The target was D,D-heptose 1,7-bisphosphate phosphatase from bacteria.

Target sequence: MKKPCAFLDRDGVINVDHDYVHLPEQLEFIPTAPEAIRWLNENGYLVVVVTNQSGIARGKFTQEQFYRFTEYLDERLAEHGAHIDATYHCPYHPDGIVPEFTMESQLRKPAPGMLLKAMAEHPIEVRGSFLIGDNVRDVSAAERAGIPGYLFLEGELRPFVESIAARVGR

Starting binder sequence: RLKLENEEDTDKAMNKAVAAGNKADDPELVEGLKKYLKEFSKEDLEYLVKELAKYSQRYADFLKKVVDEVLQ

Computed backbone of the complex, before any changes:
């Protein structure tokens, strides 16, 4: 049975953006981010992370470090009764230094590739789906994928998410 | 005047416009955007609209309306 999806950027939306976050000690939640995700879980949304991770192409950390941080993040969210249904990342960037990741990619936002891939791989109902990001490129990726995008700049994530869900869920 | 000298400055301005456009029926947010935009030259404002259009025509149209009001 298809469900609407809340697509979330990671850095600047779920966790505070400390540049190239990849280690457990760098994790700092955006205020009420775990509660926002739990609210989405309890209110009929799939929750999917779509995150550009150019640090991999730029040699700041590895894909293995990204996966380990993702597991750590998932565990910390579980302590709040929250879960992410899937995580998509783009390790590519044309200005990278790691050859296998130094390229253009349709996965990298503002291109819609990660969102389209999630829509193909999960039972996502596009009606009522939305994206929250902290950059206009996130909003662009969402619009190109056929869903509205919303810009979160500051404050608490849970009330922001609830207000958006009320607007799109009618 | 030259507040759009690099990609970071342009991104910040575009993000501010999009955030206000998300709540375009909130006059306080729209007025705040107008005050912010008054700090830019006409040339920079026209450039900002053009750059935002590369990402979203809907938000570029909103920004153009606000820019026109600022420049009158």
């Amino acid at each position: 049975m298809k469900k609407p999806c809340a697509f979330l950027d990671r850095d600047g939306v779920i966790n505070v953006d400390h540049d190239y976050v990849h280690l457990p000690e760098q994790l700092e939640f955006i205020p009420t981010a775990p509660e926002a995700i739990r609210w989405l879980n309890e209110n009929g949304y799939l929750v999917v992370v779509v995150t550009n991770q150019s640090g991999i192409a730029r040699g700041k950390f590895t894909q293995e470090q990204f996966y380990r941080f993702t597991e750590y993040l998932d565990e910390r969210l579980a302590e709040h009764g929250a879960h992410i249904d899937a995580t998509y990342h783009c390790p590519y960037h044309p200005d990278g230094i790691v050859p296998e990741f130094t390229m253009e990619s349709q996965l990298r936002k503002p291109a819609p590739g990660m969102l389209l891939k999630a829509m193909a791989e999960h039972p996502i109902e596009v009606r009522g789906s939305f994206l929250i990001g902290d950059n206009v490129r996130d909003v662009s990726a969402a619009e190109r994928a056929g869903i509205p995008g919303y810009l979160f700049l500051e404050g608490e994530l849970r009330p922001f998410v609830e207000s958006i869900a009320a607007r799109v869920g009618r | 005047r030259l507040k759009l000298e690099n990609e970071e400055d342009t991104d910040k301005a575009m993000n501010k416009a999009v955030a206000a456009g998300n709540k375009a029926d909130d006059p306080e947010l729209v007025e705040g955007l107008k005050k912010y935009l008054k700090e830019f030259s006409k040339e920079d404002l026209e450039y900002l609209v053009k750059e935002l259009a590369k990402y979203s025509q809907r938000y570029a149209d909103f920004l153009k309306k606000v820019v026109d009001e600022v420049l009158q």

All structures and effects on binding described here were computed with a model, and none was measured.

The first variant made two changes to the starting binder, D11E and E31S. In helix 1, D11 had formed a salt bridge with target R137, while E31 in helix 2 had no steady contact. Per the model, the pair greatly enhanced recognition of the target, and the variant became the template, the design on which further changes were made. E11 kept the bridge and also packed against and hydrogen-bonded to target N135, although binder E7 and Y55 lost their polar contacts with R137. Glutamate's extra reach may explain the gain, but it was not tested apart from E31S.

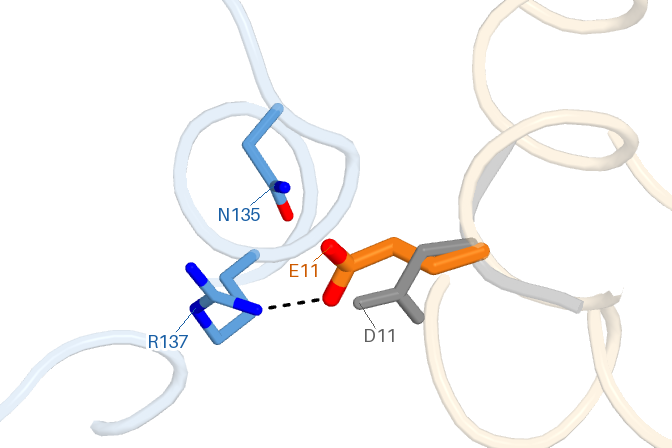
D11E beside target N135 and R137, with the old side chain gray, the new one orange and target residues blue. The close-ups each come from a single predicted structure, whose polar contacts are dashed; the text counts only contacts that most of the models share.

Next came E11L and N15Y. E11 had engaged target N135 and R137, and N15, one turn along, had hydrogen-bonded to the backbone of target V136 and rested on L151. In the template, these changes seemed very unfavorable to predicted binding. The model found no reliable placement for the binder, perhaps because two compact polar contacts had been removed together.

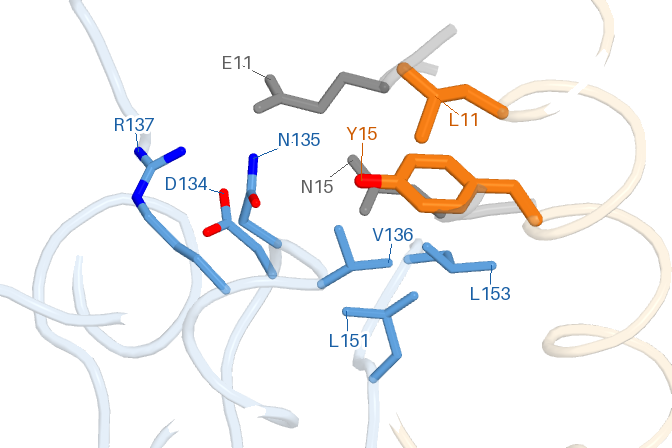
E11L and N15Y near target N135, V136, R137 and L151.

E11K and R58K altered two salt bridges, from E11 to target R137 and from R58, in helix 4, to target E143. The binder bearing them was predicted to underperform the template by far, and its docking was uncertain. Lysine at 11 would face a like charge, while lysine at 58 would keep the charge but lose arginine's forked hydrogen-bonding group.

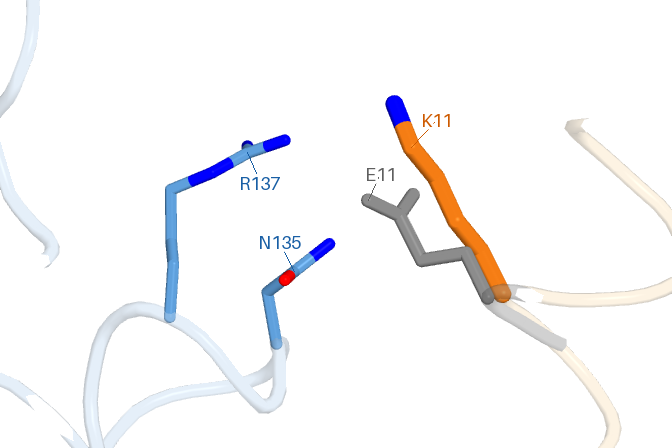
E11K beside target N135 and R137.

E11T and N15V put β-branched residues at the positions that had bonded to target N135, R137 and the V136 backbone. Per the model, they severely impaired recognition, leaving no trustworthy complex. Threonine is short and uncharged, valine's side chain cannot hydrogen-bond, and both suit helices poorly, so several causes were plausible.

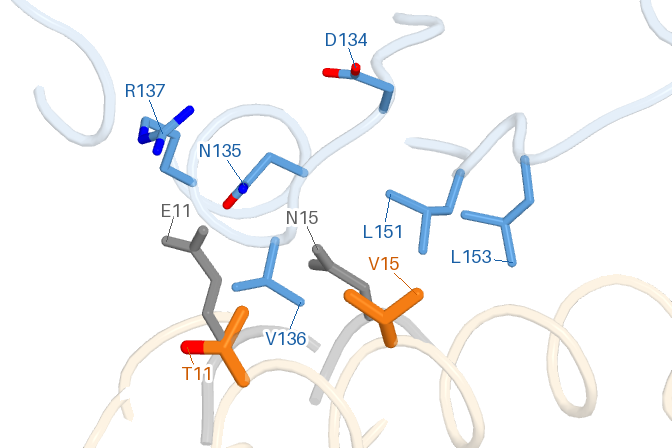
E11T and N15V near target N135, V136 and R137.

N15F and V18L enlarged two helix 1 residues that had touched target L151, with N15 also bonding to the V136 backbone. The pair appeared strongly unfavorable to computed binding. No dependable arrangement emerged, possibly because the added bulk and the loss of the amide spoiled a close fit.

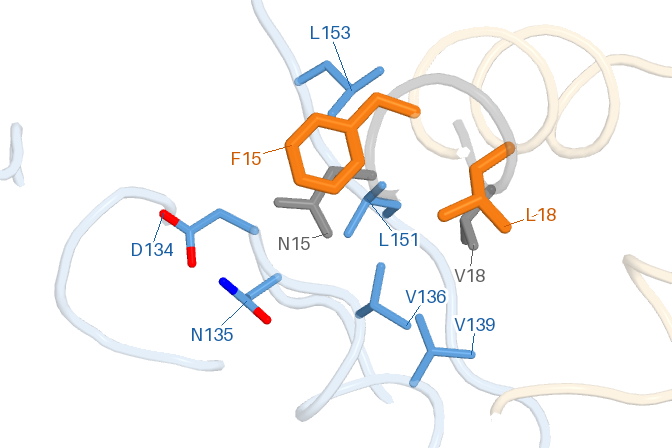
N15F and V18L near target V136, V139 and L151.

L52F changed a helix 3 residue that had only grazed target V136, and R58D changed the partner of target E143. This binder fell far below the template in predicted binding and could not be placed with confidence. Aspartate would probably repel E143, though the larger ring at 52 could also have contributed.

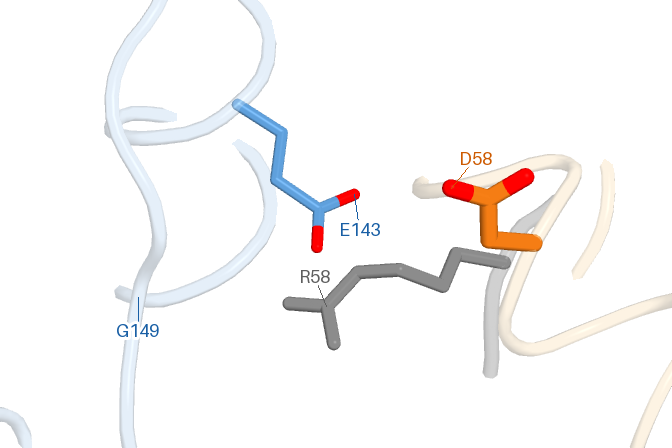
R58D near target E143 and G149.

A19L and N22P lay toward the end of helix 1. A19 had touched target L153, while N22 had packed against target Y150 and hydrogen-bonded to the L151 backbone and, through its own backbone, to R167. Per the model, the changes impaired recognition. L19 touched L151 instead, and P22 had no steady contact. Proline cannot donate a hydrogen bond and tends to distort helices, which may have accounted for the loss.

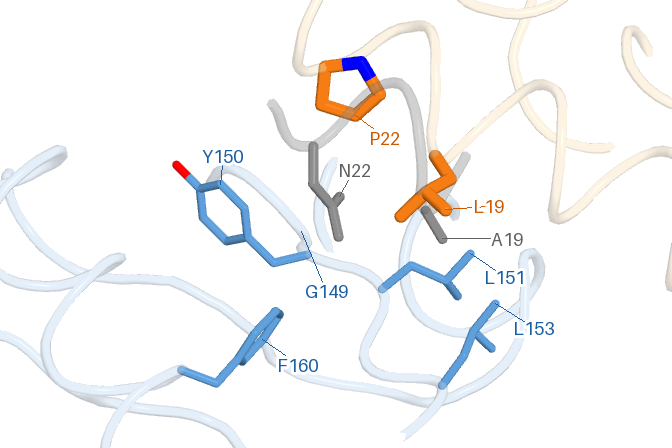
A19L and N22P near target Y150, L151 and L153.

N15Q and N22D were conservative changes to the asparagines that had bonded to the backbones of target V136 and L151, respectively. They seemed unfavorable to modelled binding. Q15 kept its bond and added contacts with target N135 and V136, but D22 retained only the backbone bond to R167, and binder E11 and A19 lost packing. The losses at 22 may have outweighed the gains at 15.

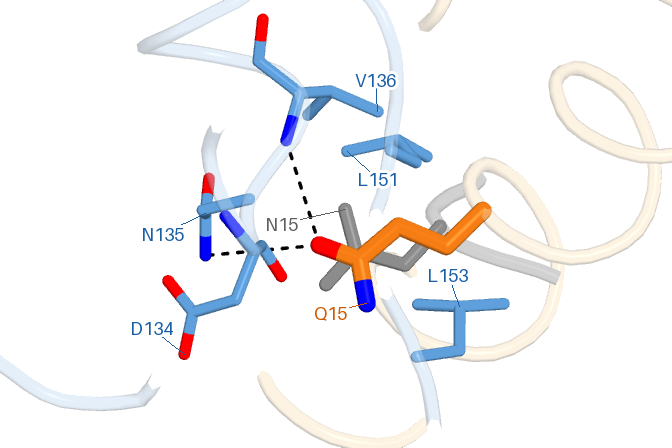
N15Q near target N135, V136 and L151.

N22Q lengthened the amide that had contacted target Y150 and L151, and A53G trimmed a helix 3 residue with no steady contact. The binder bearing both was predicted to outperform the template by a wide margin and replaced it. Q22 kept the hydrogen bonds to the L151 backbone and R167, and packed against L151 in place of Y150. A longer amide may fit this target strand better, although G53, still out of contact, could have acted indirectly.

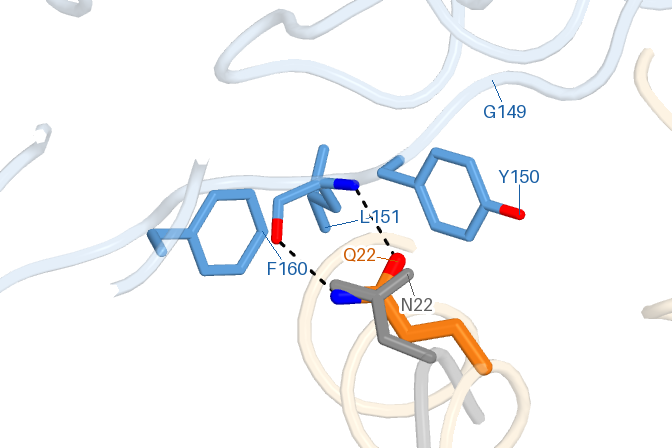
N22Q beside target G149, Y150 and L151.

N15F and Q22R replaced the amides bonded to the backbones of target V136 and L151. Per the model, recognition was greatly impaired, and no credible complex formed. Phenylalanine could not supply the first bond, and arginine may have been too long for the second or repelled by target R167.

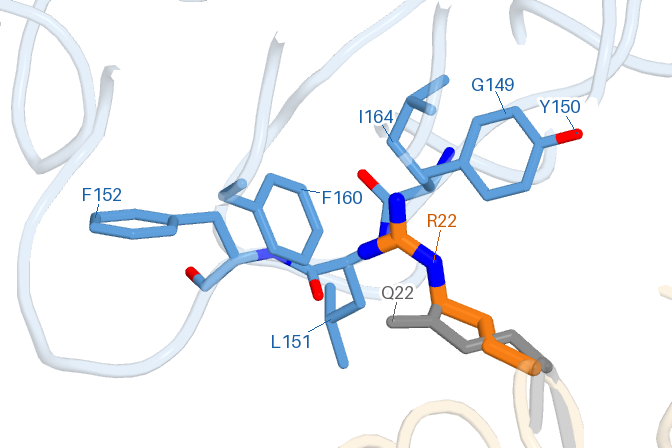
Q22R near target Y150, L151 and F160, with the variant laid onto the earlier design's pose.

A17V, in helix 1, and K23W, in the following loop, changed residues with no steady target contact. They appeared favorable to predicted binding, and both entered the template. V17 stayed out of contact, whereas W23 lay against target Y150, F160 and R167. Its broad indole probably extended the interface over this aromatic patch, though A17V was not tested separately.

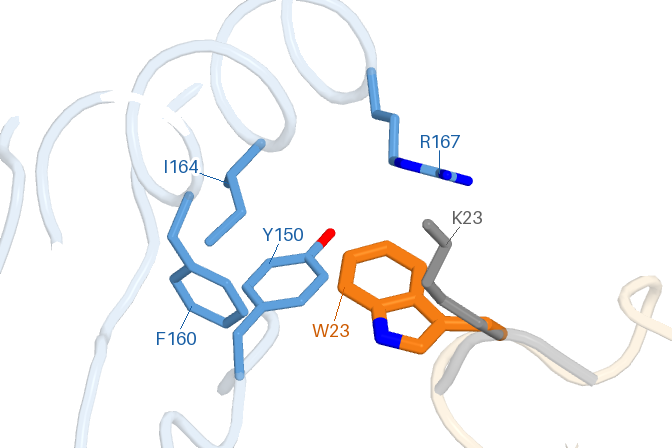
K23W beside target Y150, F160, I164 and R167.

Y55G and Y59L removed two rings. Y55, in helix 3, had packed against target P110, V136, R137 and S140, and Y59, in helix 4, against target V139. This binder was predicted to underperform the template badly. G55 kept only a backbone hydrogen bond to S140, and L59 merely brushed V139 and E143. Lost cover over the target's helix was the likely cause, perhaps compounded by glycine's flexibility.

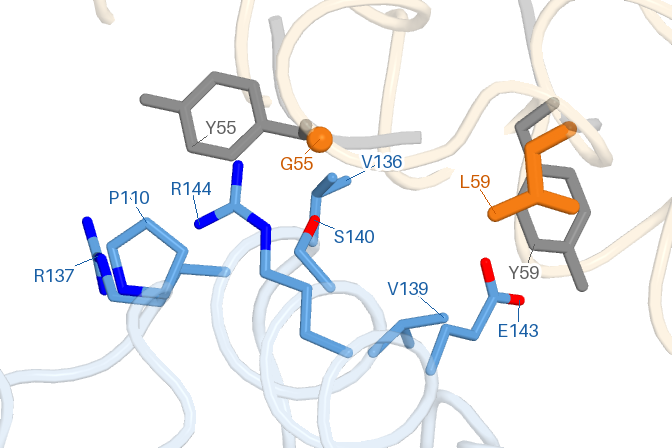
Y55G and Y59L near target P110, V136, R137, V139 and S140.

E11Q neutralized the residue that had engaged target N135 and R137, and W23Y shrank the ring on target Y150, F160 and R167. Per the model, the pair impaired recognition. Q11 kept just the hydrogen bond to N135, and Y23 touched only R167, suggesting that the charge, the larger ring or both had been useful.

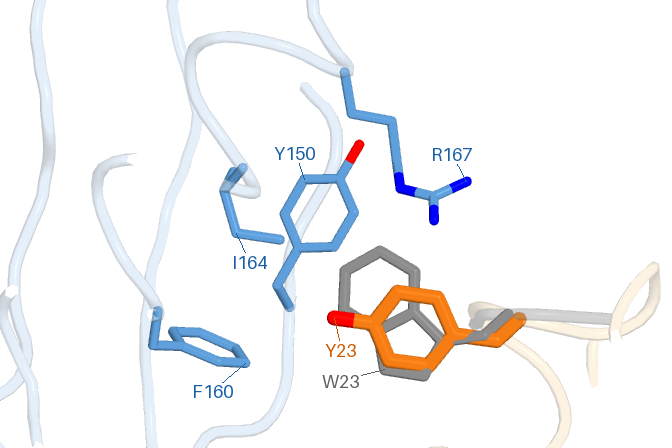
W23Y near target Y150, F160 and R167.

N15F was then combined with K54R. N15 had contacted target V136 and L151, and K54, in helix 3, had bonded through its backbone to target R144. The combination seemed unfavorable to computed binding. R54 preserved that bond, and F15 packed against target D134, L151 and L153 but lost the bond to V136. Binder E11 also left N135 and M14 left V136, so the ring may have displaced its neighbors.

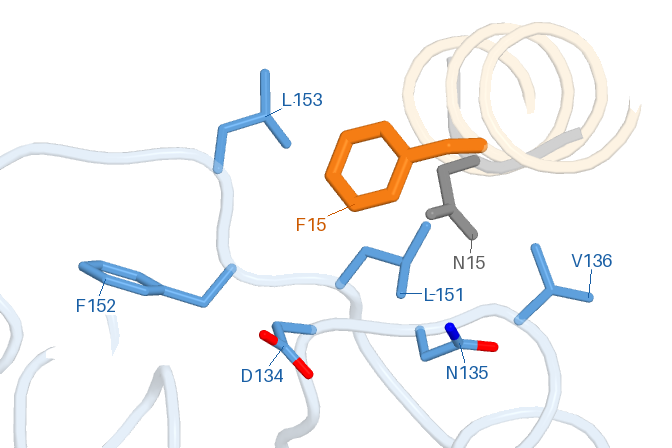
N15F near target D134, V136, L151 and L153.

E11Q and Q22H changed the partner of target N135 and R137 and the residue that, in this template, lay against target Y150 and L151. The binder bearing them underperformed the template in the predictions. H22 reproduced glutamine's contacts, including the L151 backbone bond, but Q11 lacked the salt bridge and binder W23 slipped off Y150 and F160. Either loss could have been responsible.

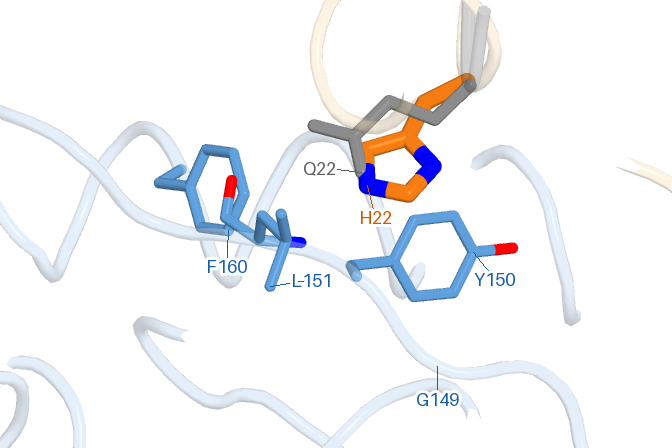
Q22H beside target Y150, L151 and F160.

N15F and V18M replaced the amide bonded to target V136 and the valine touching target V139 and L151. Per the model, they impaired recognition. Both new residues packed against V136 and L151, and contacts appeared elsewhere, but the hydrogen bond from position 15 disappeared and binder E11 lost both N135 and R137. Extra nonpolar packing apparently did not make up for those polar contacts.

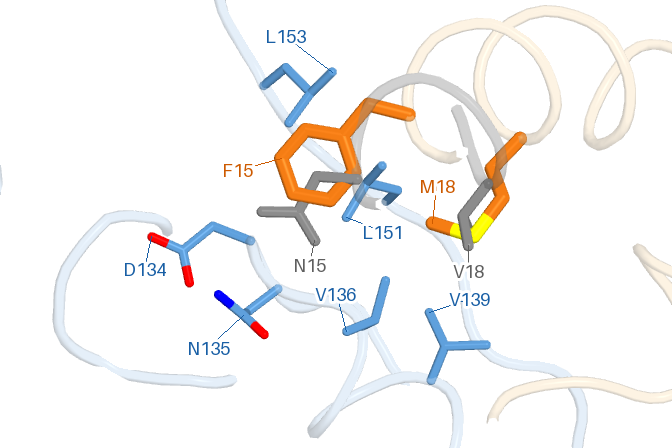
N15F and V18M near target V136, V139, L151 and L153.

Y55F removed the hydroxyl from the ring covering target P110, V136, R137 and S140, and S56N enlarged a loop residue hydrogen-bonded to target E143. These changes appeared unfavorable to predicted binding. F55 no longer packed against S140, though its backbone bond remained, and N56 still bonded to E143. Helix 1 gained some contacts and lost others, so no single cause stood out.

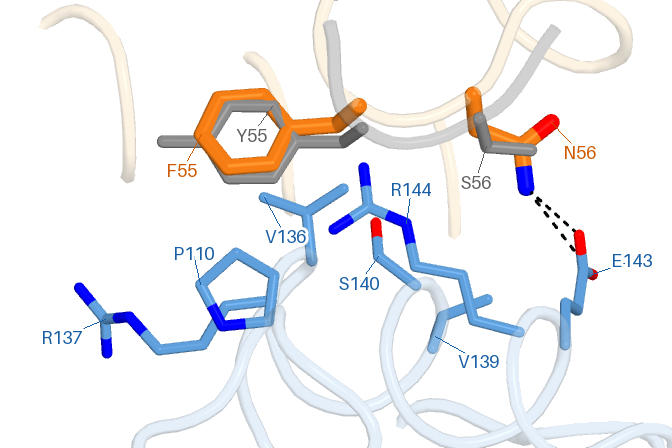
Y55F and S56N near target P110, R137, S140 and E143.

N15H and S56K changed the residues hydrogen-bonded to the target's V136 backbone and E143. The binder bearing them was predicted to underperform the template by far, with no reliable bound position. Although lysine could in principle pair with E143, either larger side chain may have crowded its site.

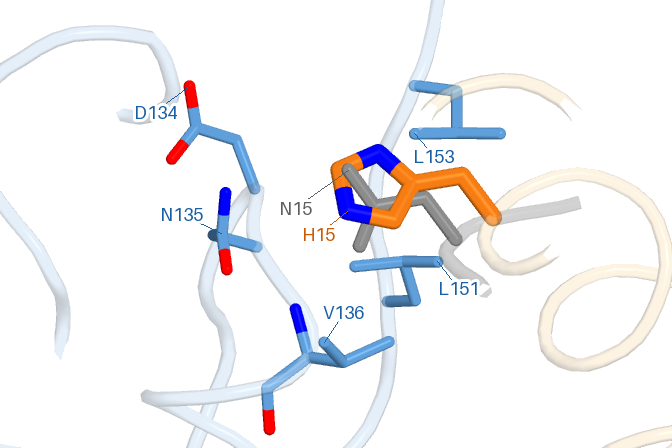
N15H near target N135, V136 and L151.

The best design overall carried D11E, A17V, N22Q, K23W, E31S and A53G. It was predicted to bind far better than the starting binder, through a confidently modelled interface.

Final binder sequence: RLKLENEEDTEKAMNKVVAAGQWADDPELVSGLKKYLKEFSKEDLEYLVKELGKYSQRYADFLKKVVDEVLQ

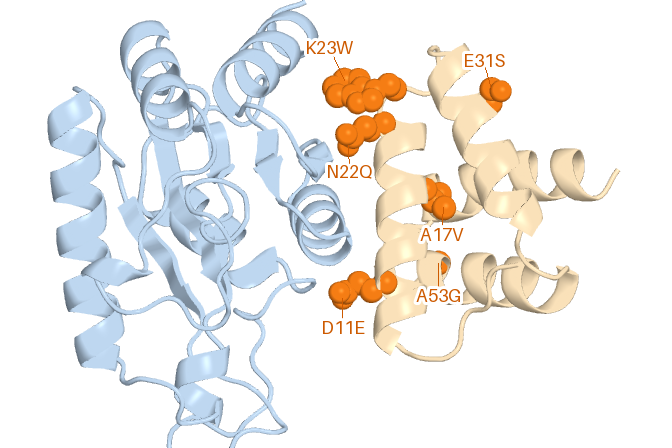
The final complex, with the target pale blue, the binder pale orange and side chains that differ from the start as orange spheres.

Although changes were always tested in pairs, the predictions favored a consistent pattern. Binder helix 1 needed a long acidic residue at 11 for target N135 and R137, a small amide at 15 for the V136 backbone, and a longer neutral amide at 22 for the L151 backbone. M14, V18 and A19 supplied modest nonpolar packing against target V136, V139, L151 and L153, and tryptophan at 23 covered Y150, F160 and R167. Along the target's helix, the predictions favored binder tyrosines at 55 and 59, with serine at 56 and arginine at 58 facing target E143. They argued against neutralizing or reversing the charge at 11, adding bulk at 15, 18 or 56, placing proline or a charge at 22, putting an acid at 58, and shrinking the aromatic side chains.